Editing a minibinder against ribosomal protein L14E

The target is L14E, a protein of the large ribosomal subunit, from Eubacteriales: MAEYKVGSLVRSLAGHDKDSFFIITEETPEYVYLSDGKLRPVEKPKKKKKKHVQPTHFSEAGLTEAILAGRPTVNEEIRLFIRNWKKEREI

The starting binder has 63 residues: MLNLEAMTDDQLFDMIQYLDDILDYLQELEEEGDADTEITTTIEEYSYYYTEYYYERRRRARQ

In silico complex, binder last:
């Protein structure tokens, strides 16, 4: 589904990382692979069932492109996107 | 108990990532009714402690 596409921002719904935000780096029918650009860089993503994450419906085409291309700056771009998104919402 | 002073930043970071994965797995076991609460709590405590140690050490290294 489009709501879990690569480059989309999601929030964890359960577990020790509940309410943390991540960017989807890979999608399968049942799972998403997640990165925050820091503890879980794109090289070591978290694997979660889709039912354990909440889509925010925010994404950025430039971030999607960076992830799919494997650009060396992608972890910095993820950290900046999440930081700026949270800042605009005062989270 | 691990000798954290002897571990490199990379080794600590790898360990924290591994504990993070284990906690996700334990969450899935809990949903299936198979979780051991004592084990989960212990791993959460290690994860918290080692994470705080890692970031504090990095913060001091930047001063």
């Amino acid at each position: 589904m489009a709501e879990y596409k690569v480059g989309s921002l999601v929030r964890s719904l359960a577990g020790h990382d509940k309410d943390s935000f991540f960017i989807i780096t890979e999608e399968t029918p049942e799972y998403v692979y997640l990165s925050d650009g820091k503890l879980r860089p794109v090289e070591k993503p978290k694997k979660k069932k889709k039912k354990h994450v909440q889509p925010t419906h925010f994404s950025e085409a430039g971030l999607t492109e960076a992830i799919l291309a494997g650009r060396p700056t992608v972890n910095e771009e993820i950290r900046l996107f999440i930081r700026n998104w949270k800042k605009e919402r005062e989270i | 108990m691990l000798n954290l002073e002897a571990m490199t930043d990379d080794q600590l970071f790898d360990m924290i990532q591994y504990l993070d994965d284990i906690l996700d797995y334990l969450q899935e076991l809990e949903e299936e009714g198979d979780a051991d609460t004592e084990i989960t709590t212990t791993i959460e405590e290690y994860s918290y402690y080692y994470t705080e140690y890692y970031y504090e050490r990095r913060r001091r290294a930047r001063q």

The site is rich in positive charge. Target Lys46, Lys48 and Lys49 lie in strands, while loops carry Arg40, Lys44 and Lys51, along with Gly15, His16, Asp17, Leu39 and His52. The binder lays its first helix across this surface: Phe13, Ile16 and Gln17 surround target Leu39, and Asp20, Asp21, Asp24 and Glu31 form salt bridges. All structures and binding outcomes here are computed, and none has been tested by experiment.

The predicted outcome for Phe13Asp + Gln17Asp + Tyr55Leu, compared with the starting binder as the working design, is a large loss. Binder Phe13 and Gln17 originally lie against target Leu39, with Gln17 hydrogen bonding to its backbone, while Tyr55 in the second helix only grazes it. The variant has no reliable bound position. Two carboxylates probably make poor neighbors for a leucine, even on a basic surface.

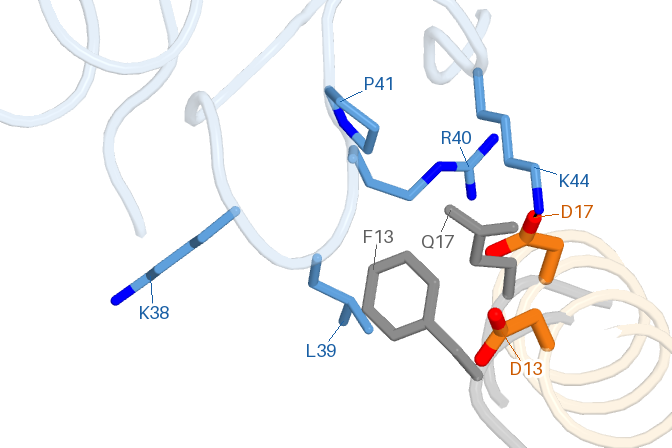
Gln17Asp and Phe13Asp near target Lys38, Leu39 and Lys44, with old side chains gray, new ones orange and target residues blue. Dashes in these pictures mark polar contacts in a single prediction; only those that persist from model to model count as bonds in the text.

The Phe13Glu + Ile16Pro + Gln17Lys form is predicted to grip the target far less tightly. All three edits replace residues that touch target Leu39, and no convincing complex emerges. Charged groups may cover the leucine poorly, and proline, which lacks a backbone amide hydrogen, may also disrupt the helix.

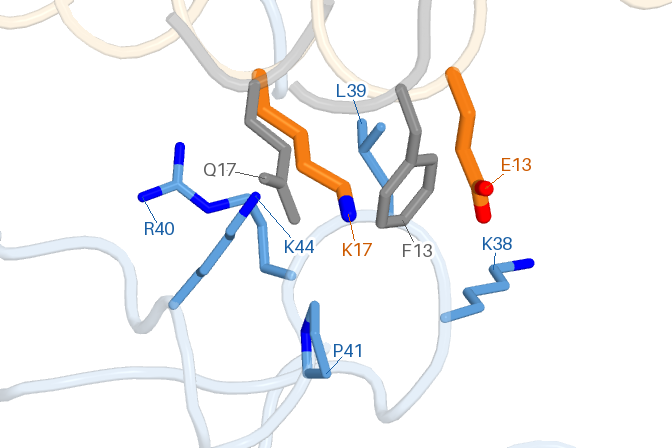
Gln17Lys and Phe13Glu beside target Lys38, Leu39 and Lys44.

Applied to the working design, Asp24Gln + Ser47Glu is predicted to benefit binding. Binder Asp24 pairs with target Lys46 and Lys48 but sits near the like charge of target Asp17. Neutral Gln24 avoids that conflict, touches both lysines and hydrogen bonds to Lys48. In the second helix, Glu47 just reaches target His16, where serine has no lasting contact. Either edit could be responsible, and both are kept.

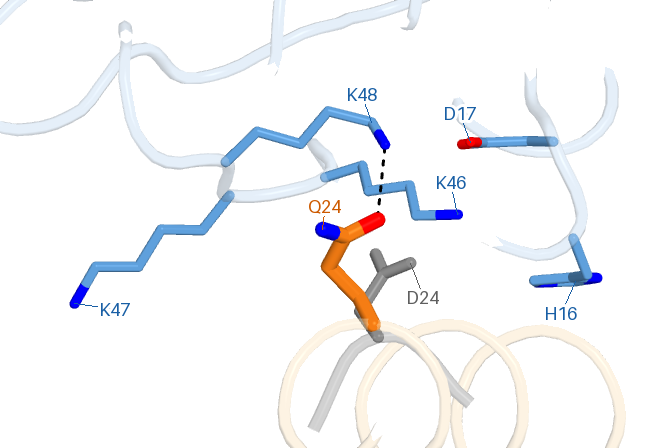
Asp24Gln among target Asp17, Lys46 and Lys48.

With Phe13Tyr + Gln17Ile + Gln27Tyr, the complex is expected to form more readily. Binder Tyr13 keeps a ring against target Leu39 and takes over from Gln17 in hydrogen bonding to the leucine's backbone. Ile17 brings nonpolar surface to target Leu39 and Arg40. Tyr27 still rests on target Gly15 and His16, though without the glutamine's bond to the His16 backbone. Better covering of the leucine plausibly contributes, and all three edits join the working design.

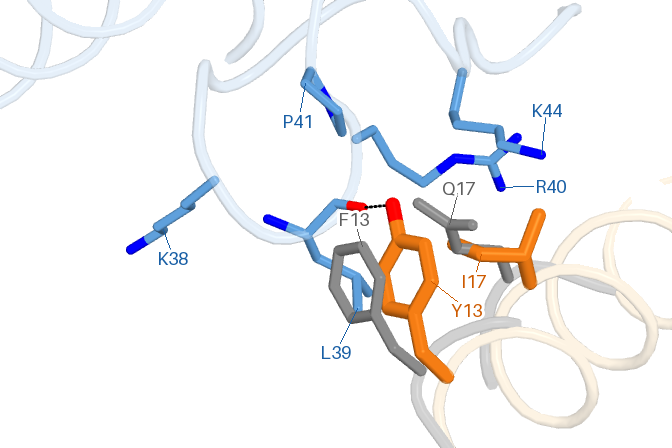
Gln17Ile and Phe13Tyr around target Leu39, Arg40 and Lys44.

The next variant, Tyr13Phe + Tyr50Leu, is modeled as a much looser binder than the working design. Lacking the hydroxyl, Phe13 loses the bond to target Leu39 and moves to Pro41 and Lys44, and binder Ile17 also leaves the leucine. Leu50 in the second helix still touches target His16, as Tyr50 does. The contacts suggest an anchoring role for the Tyr13 hydroxyl, although losing the ring at 50 may matter too.

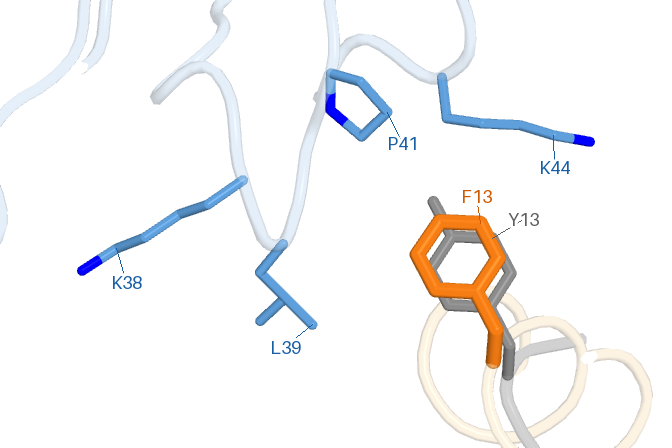
Tyr13Phe with target Leu39, Pro41 and Lys44.

For Asp21Asn + Glu28Ala + Ala61Arg, the computed outcome against the working design is a large loss. The edits remove the charge that binder Asp21 offers target Arg40, and the Glu28 side chain that reaches target His52 and the Lys49 backbone. Ala61 has no regular partner on the target. The variant cannot be placed with confidence, perhaps because all three edits make it less negative.

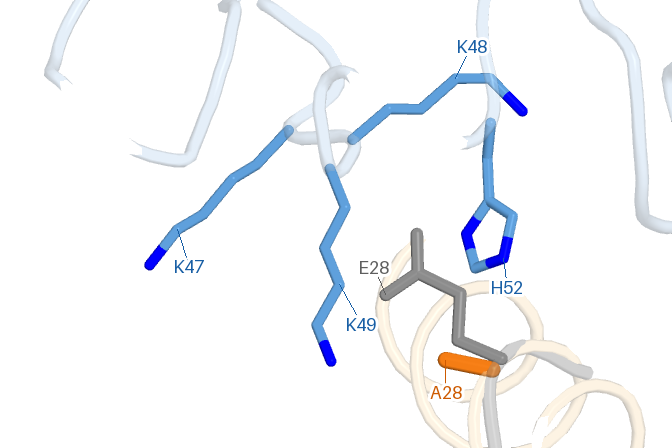
Glu28Ala near target Lys49 and His52, with the variant laid onto the working design's pose.

The Asp20Asn + Glu28Ile + Tyr50Phe form is expected to hold the target much more weakly. Binder Asp20 bridges target Arg40 and Lys46, and asparagine keeps its shape without its charge. Ile28 cannot replace the glutamate's hydrogen bond to target Lys49, while Phe50 retains a ring at the position facing target His16. No dependable complex is found, so blaming the lost acids is an inference.

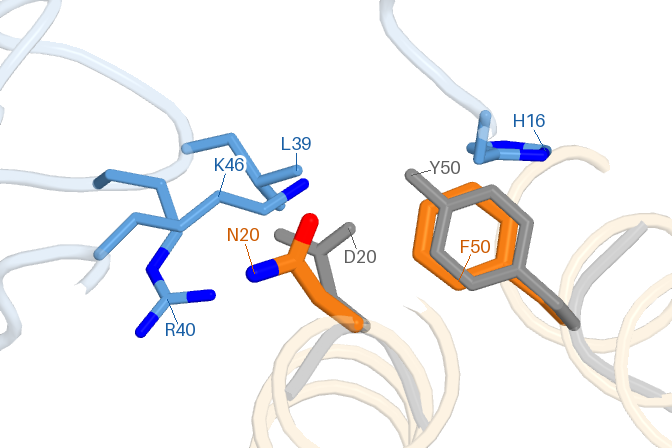
Asp20Asn and Tyr50Phe overlaid on the working design's pose, with target His16, Arg40 and Lys46.

In this binder, Asp21Glu + Tyr50Asn is predicted to be strongly detrimental. Glu21 preserves the charge that pairs with target Arg40, yet the variant finds no clear seat on the target. The longer acid may fit poorly, or the small, polar Asn50 may fail to replace the ring against target His16.

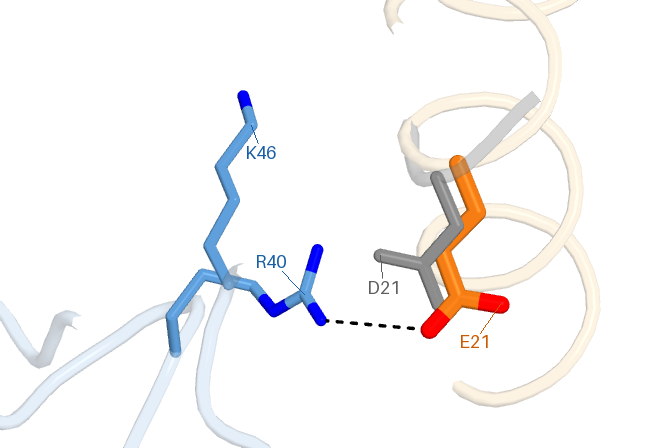
Asp21Glu beside target Arg40 and Lys46.

Upon Tyr13Trp + Ile17Ala + Asp21His, the complex is predicted to form far less readily. Tryptophan adds bulk beside target Leu39, alanine removes most of the side chain covering Leu39 and Arg40, and histidine gives up the salt bridge to Arg40. The bound arrangement is uncertain, and any of these changes could contribute.

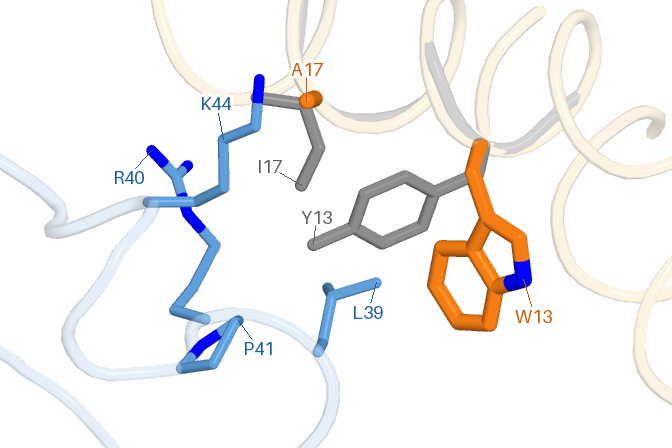
Tyr13Trp and Ile17Ala superimposed on the working design's pose, near target Leu39 and Arg40.

Glu28Lys + Glu32Ile gives a much looser predicted binder. In the working design, Glu28 hydrogen bonds to the backbone of target Lys49, and Glu32 forms salt bridges with Lys49 and Lys51. The variant has no trustworthy placement, probably because it removes both acids and presents a positive charge to these lysines.

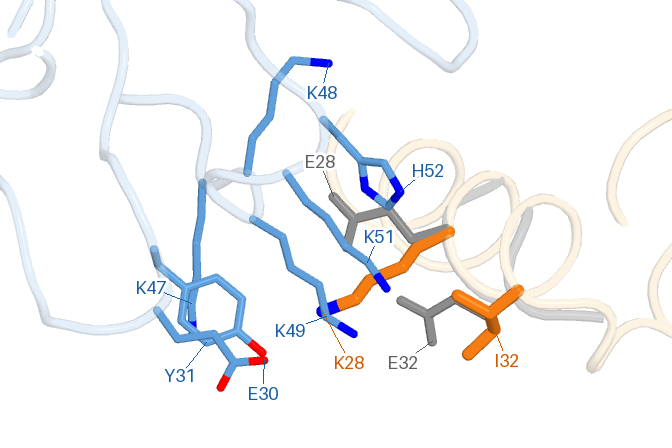
Glu28Lys and Glu32Ile laid onto the working design's pose, with target Lys49, Lys51 and His52.

The modeled outcome for Tyr13Thr + Ile16Thr + Asp20Ala is a large loss. The threonines offer target Leu39 less nonpolar surface, and alanine cannot pair with target Arg40 or Lys46. The binder no longer docks convincingly, as might follow from weakening its packing and charge pairing together.

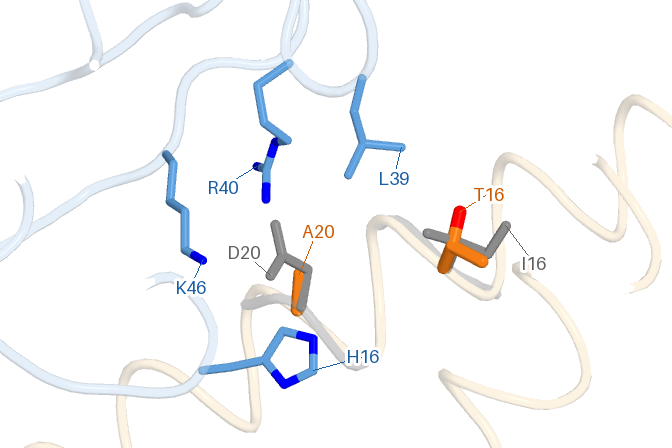
Asp20Ala and Ile16Thr overlaid on the working design's pose, beside target Leu39, Arg40 and Lys46.

The Tyr13Trp + Tyr50Thr form is computed to grip the target far less tightly. Binder Trp13 retains a hydrogen bond to the backbone of target Leu39, but its ring settles on Pro41 instead. Thr50 loses contact with target His16. A new salt bridge from binder Asp14 to target Lys44 apparently cannot make up for the altered packing.

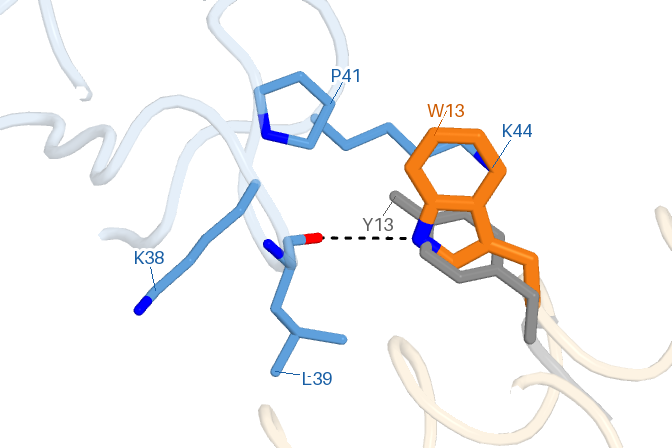
Tyr13Trp with target Leu39, Pro41 and Lys44.

Applied to the working design, Asp21Val + Glu31Ile is predicted to harm binding severely. Binder Asp21 pairs with target Arg40, and Glu31 at this stage rests on target Ala14. Their replacements are uncharged and branched at the beta carbon, and no reliable complex results. Each of the four replacements for Asp21 accompanies a large predicted loss, which suggests that aspartate matters here, although none is tested alone.

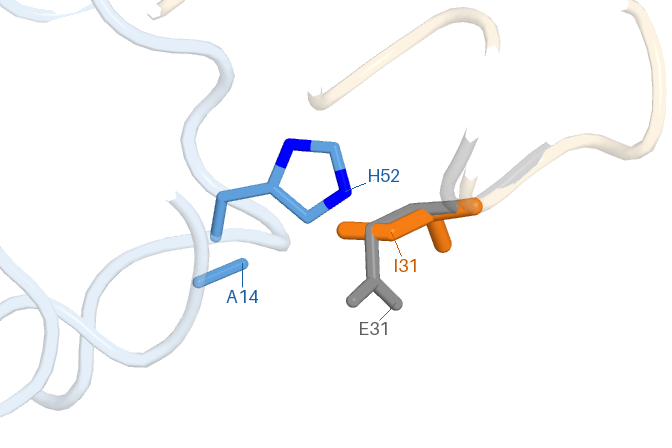
Glu31Ile superimposed on the working design's pose, near target Ala14 and His52.

With Ile17Asp + Tyr27Glu + Glu28Ala, the complex is expected to form much less readily. Binder Asp17 trades packing on target Leu39 and Arg40 for a salt bridge to Lys44, Glu27 gains hydrogen bonds to target His16, and Ala28 loses touch with the target. The binder shifts, and its Tyr13 and Gln24 lose their hydrogen bonds. The new polar contacts seem to be worth less than the arrangement they displace.

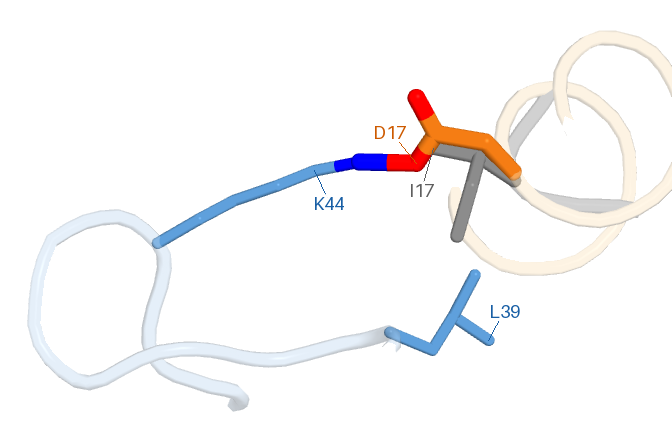
Ile17Asp near target Leu39 and Lys44, with the old binder laid onto the new pose.

The variant Ile16Leu + Gln24Asp + Asp34Ile is modeled as a tighter binder than the working design. Leu16 stays against target Leu39, and position 34, in the binder's loop, has no steady partner before or after. The restored Asp24 forms salt bridges with target Lys46 and Lys48 and hydrogen bonds to the His16 backbone, while binder Glu31 pairs with target Lys51. These gains may outweigh having binder Asp20 and Asp24 near target Asp17. The reversal also cautions against crediting the earlier gain to Gln24 alone. All three edits are kept.

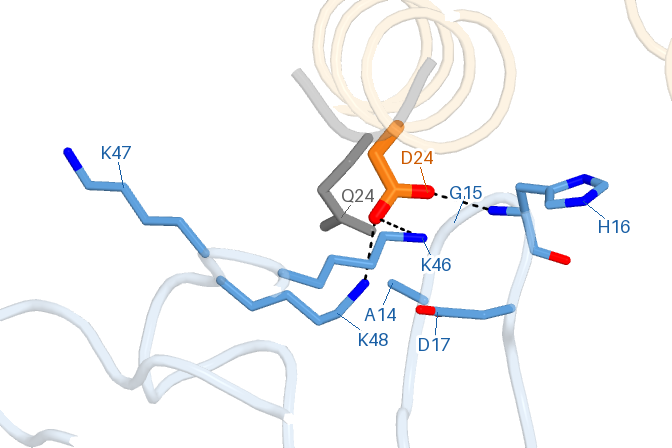
Gln24Asp among target His16, Asp17, Lys46 and Lys48.

The predicted outcome for Gln11Glu + Thr41Arg + Tyr50Phe, against the new working design, is a wash. Binder positions 11 and 41 make no lasting target contact, and Phe50 lies against target His16 and Leu39 just as Tyr50 does. The hydroxyl at 50 thus appears dispensable, which points toward the lost acids in the earlier variant containing Tyr50Phe. These edits are not carried forward.

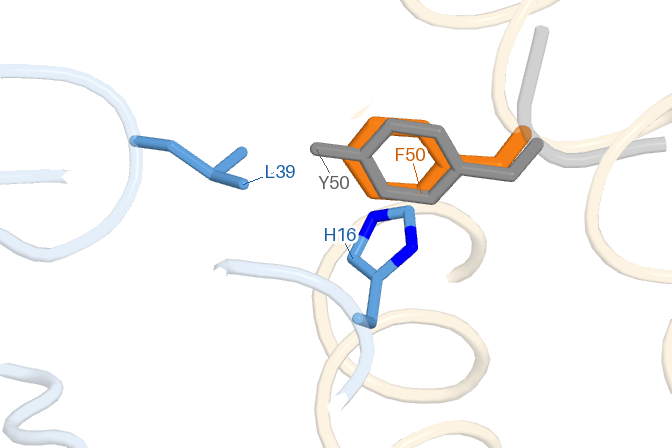
Tyr50Phe beside target His16 and Leu39.

The best design overall carries Phe13Tyr + Ile16Leu + Gln17Ile + Gln27Tyr + Asp34Ile + Ser47Glu. It has a confidently modeled interface and is predicted to bind far better than the starting binder.

Its sequence is: MLNLEAMTDDQLYDMLIYLDDILDYLYELEEEGIADTEITTTIEEYEYYYTEYYYERRRRARQ

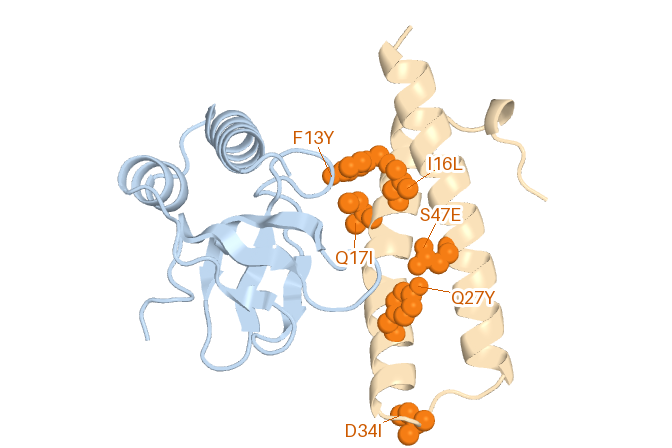
The final complex, with the target pale blue, the binder pale orange and side chains that differ from the start as orange spheres.

The predictions favor a binder that encloses target Leu39 in nonpolar side chains and meets the surrounding positive charges with acids. Around the leucine, that means tyrosine at binder position 13 for both packing and a hydrogen bond to the backbone, leucine or isoleucine at 16, and isoleucine at 17. Binder Asp20, Asp21 and Asp24 serve target Arg40, Lys46 and Lys48, while Glu28 and Glu31 meet the region of target Lys51 and His52. At target His16, the favored arrangement has binder Leu23, Tyr27, a hydrogen bond from Glu47, and tyrosine or phenylalanine at 50.

The predictions disfavor charged or small residues around target Leu39, proline within the binder's first helix, loss of the ring at 50, and removal of the acids at 20, 21, 28, 31 or 32. Because every variant combines edits, these preferences are better supported as a pattern than at any single position.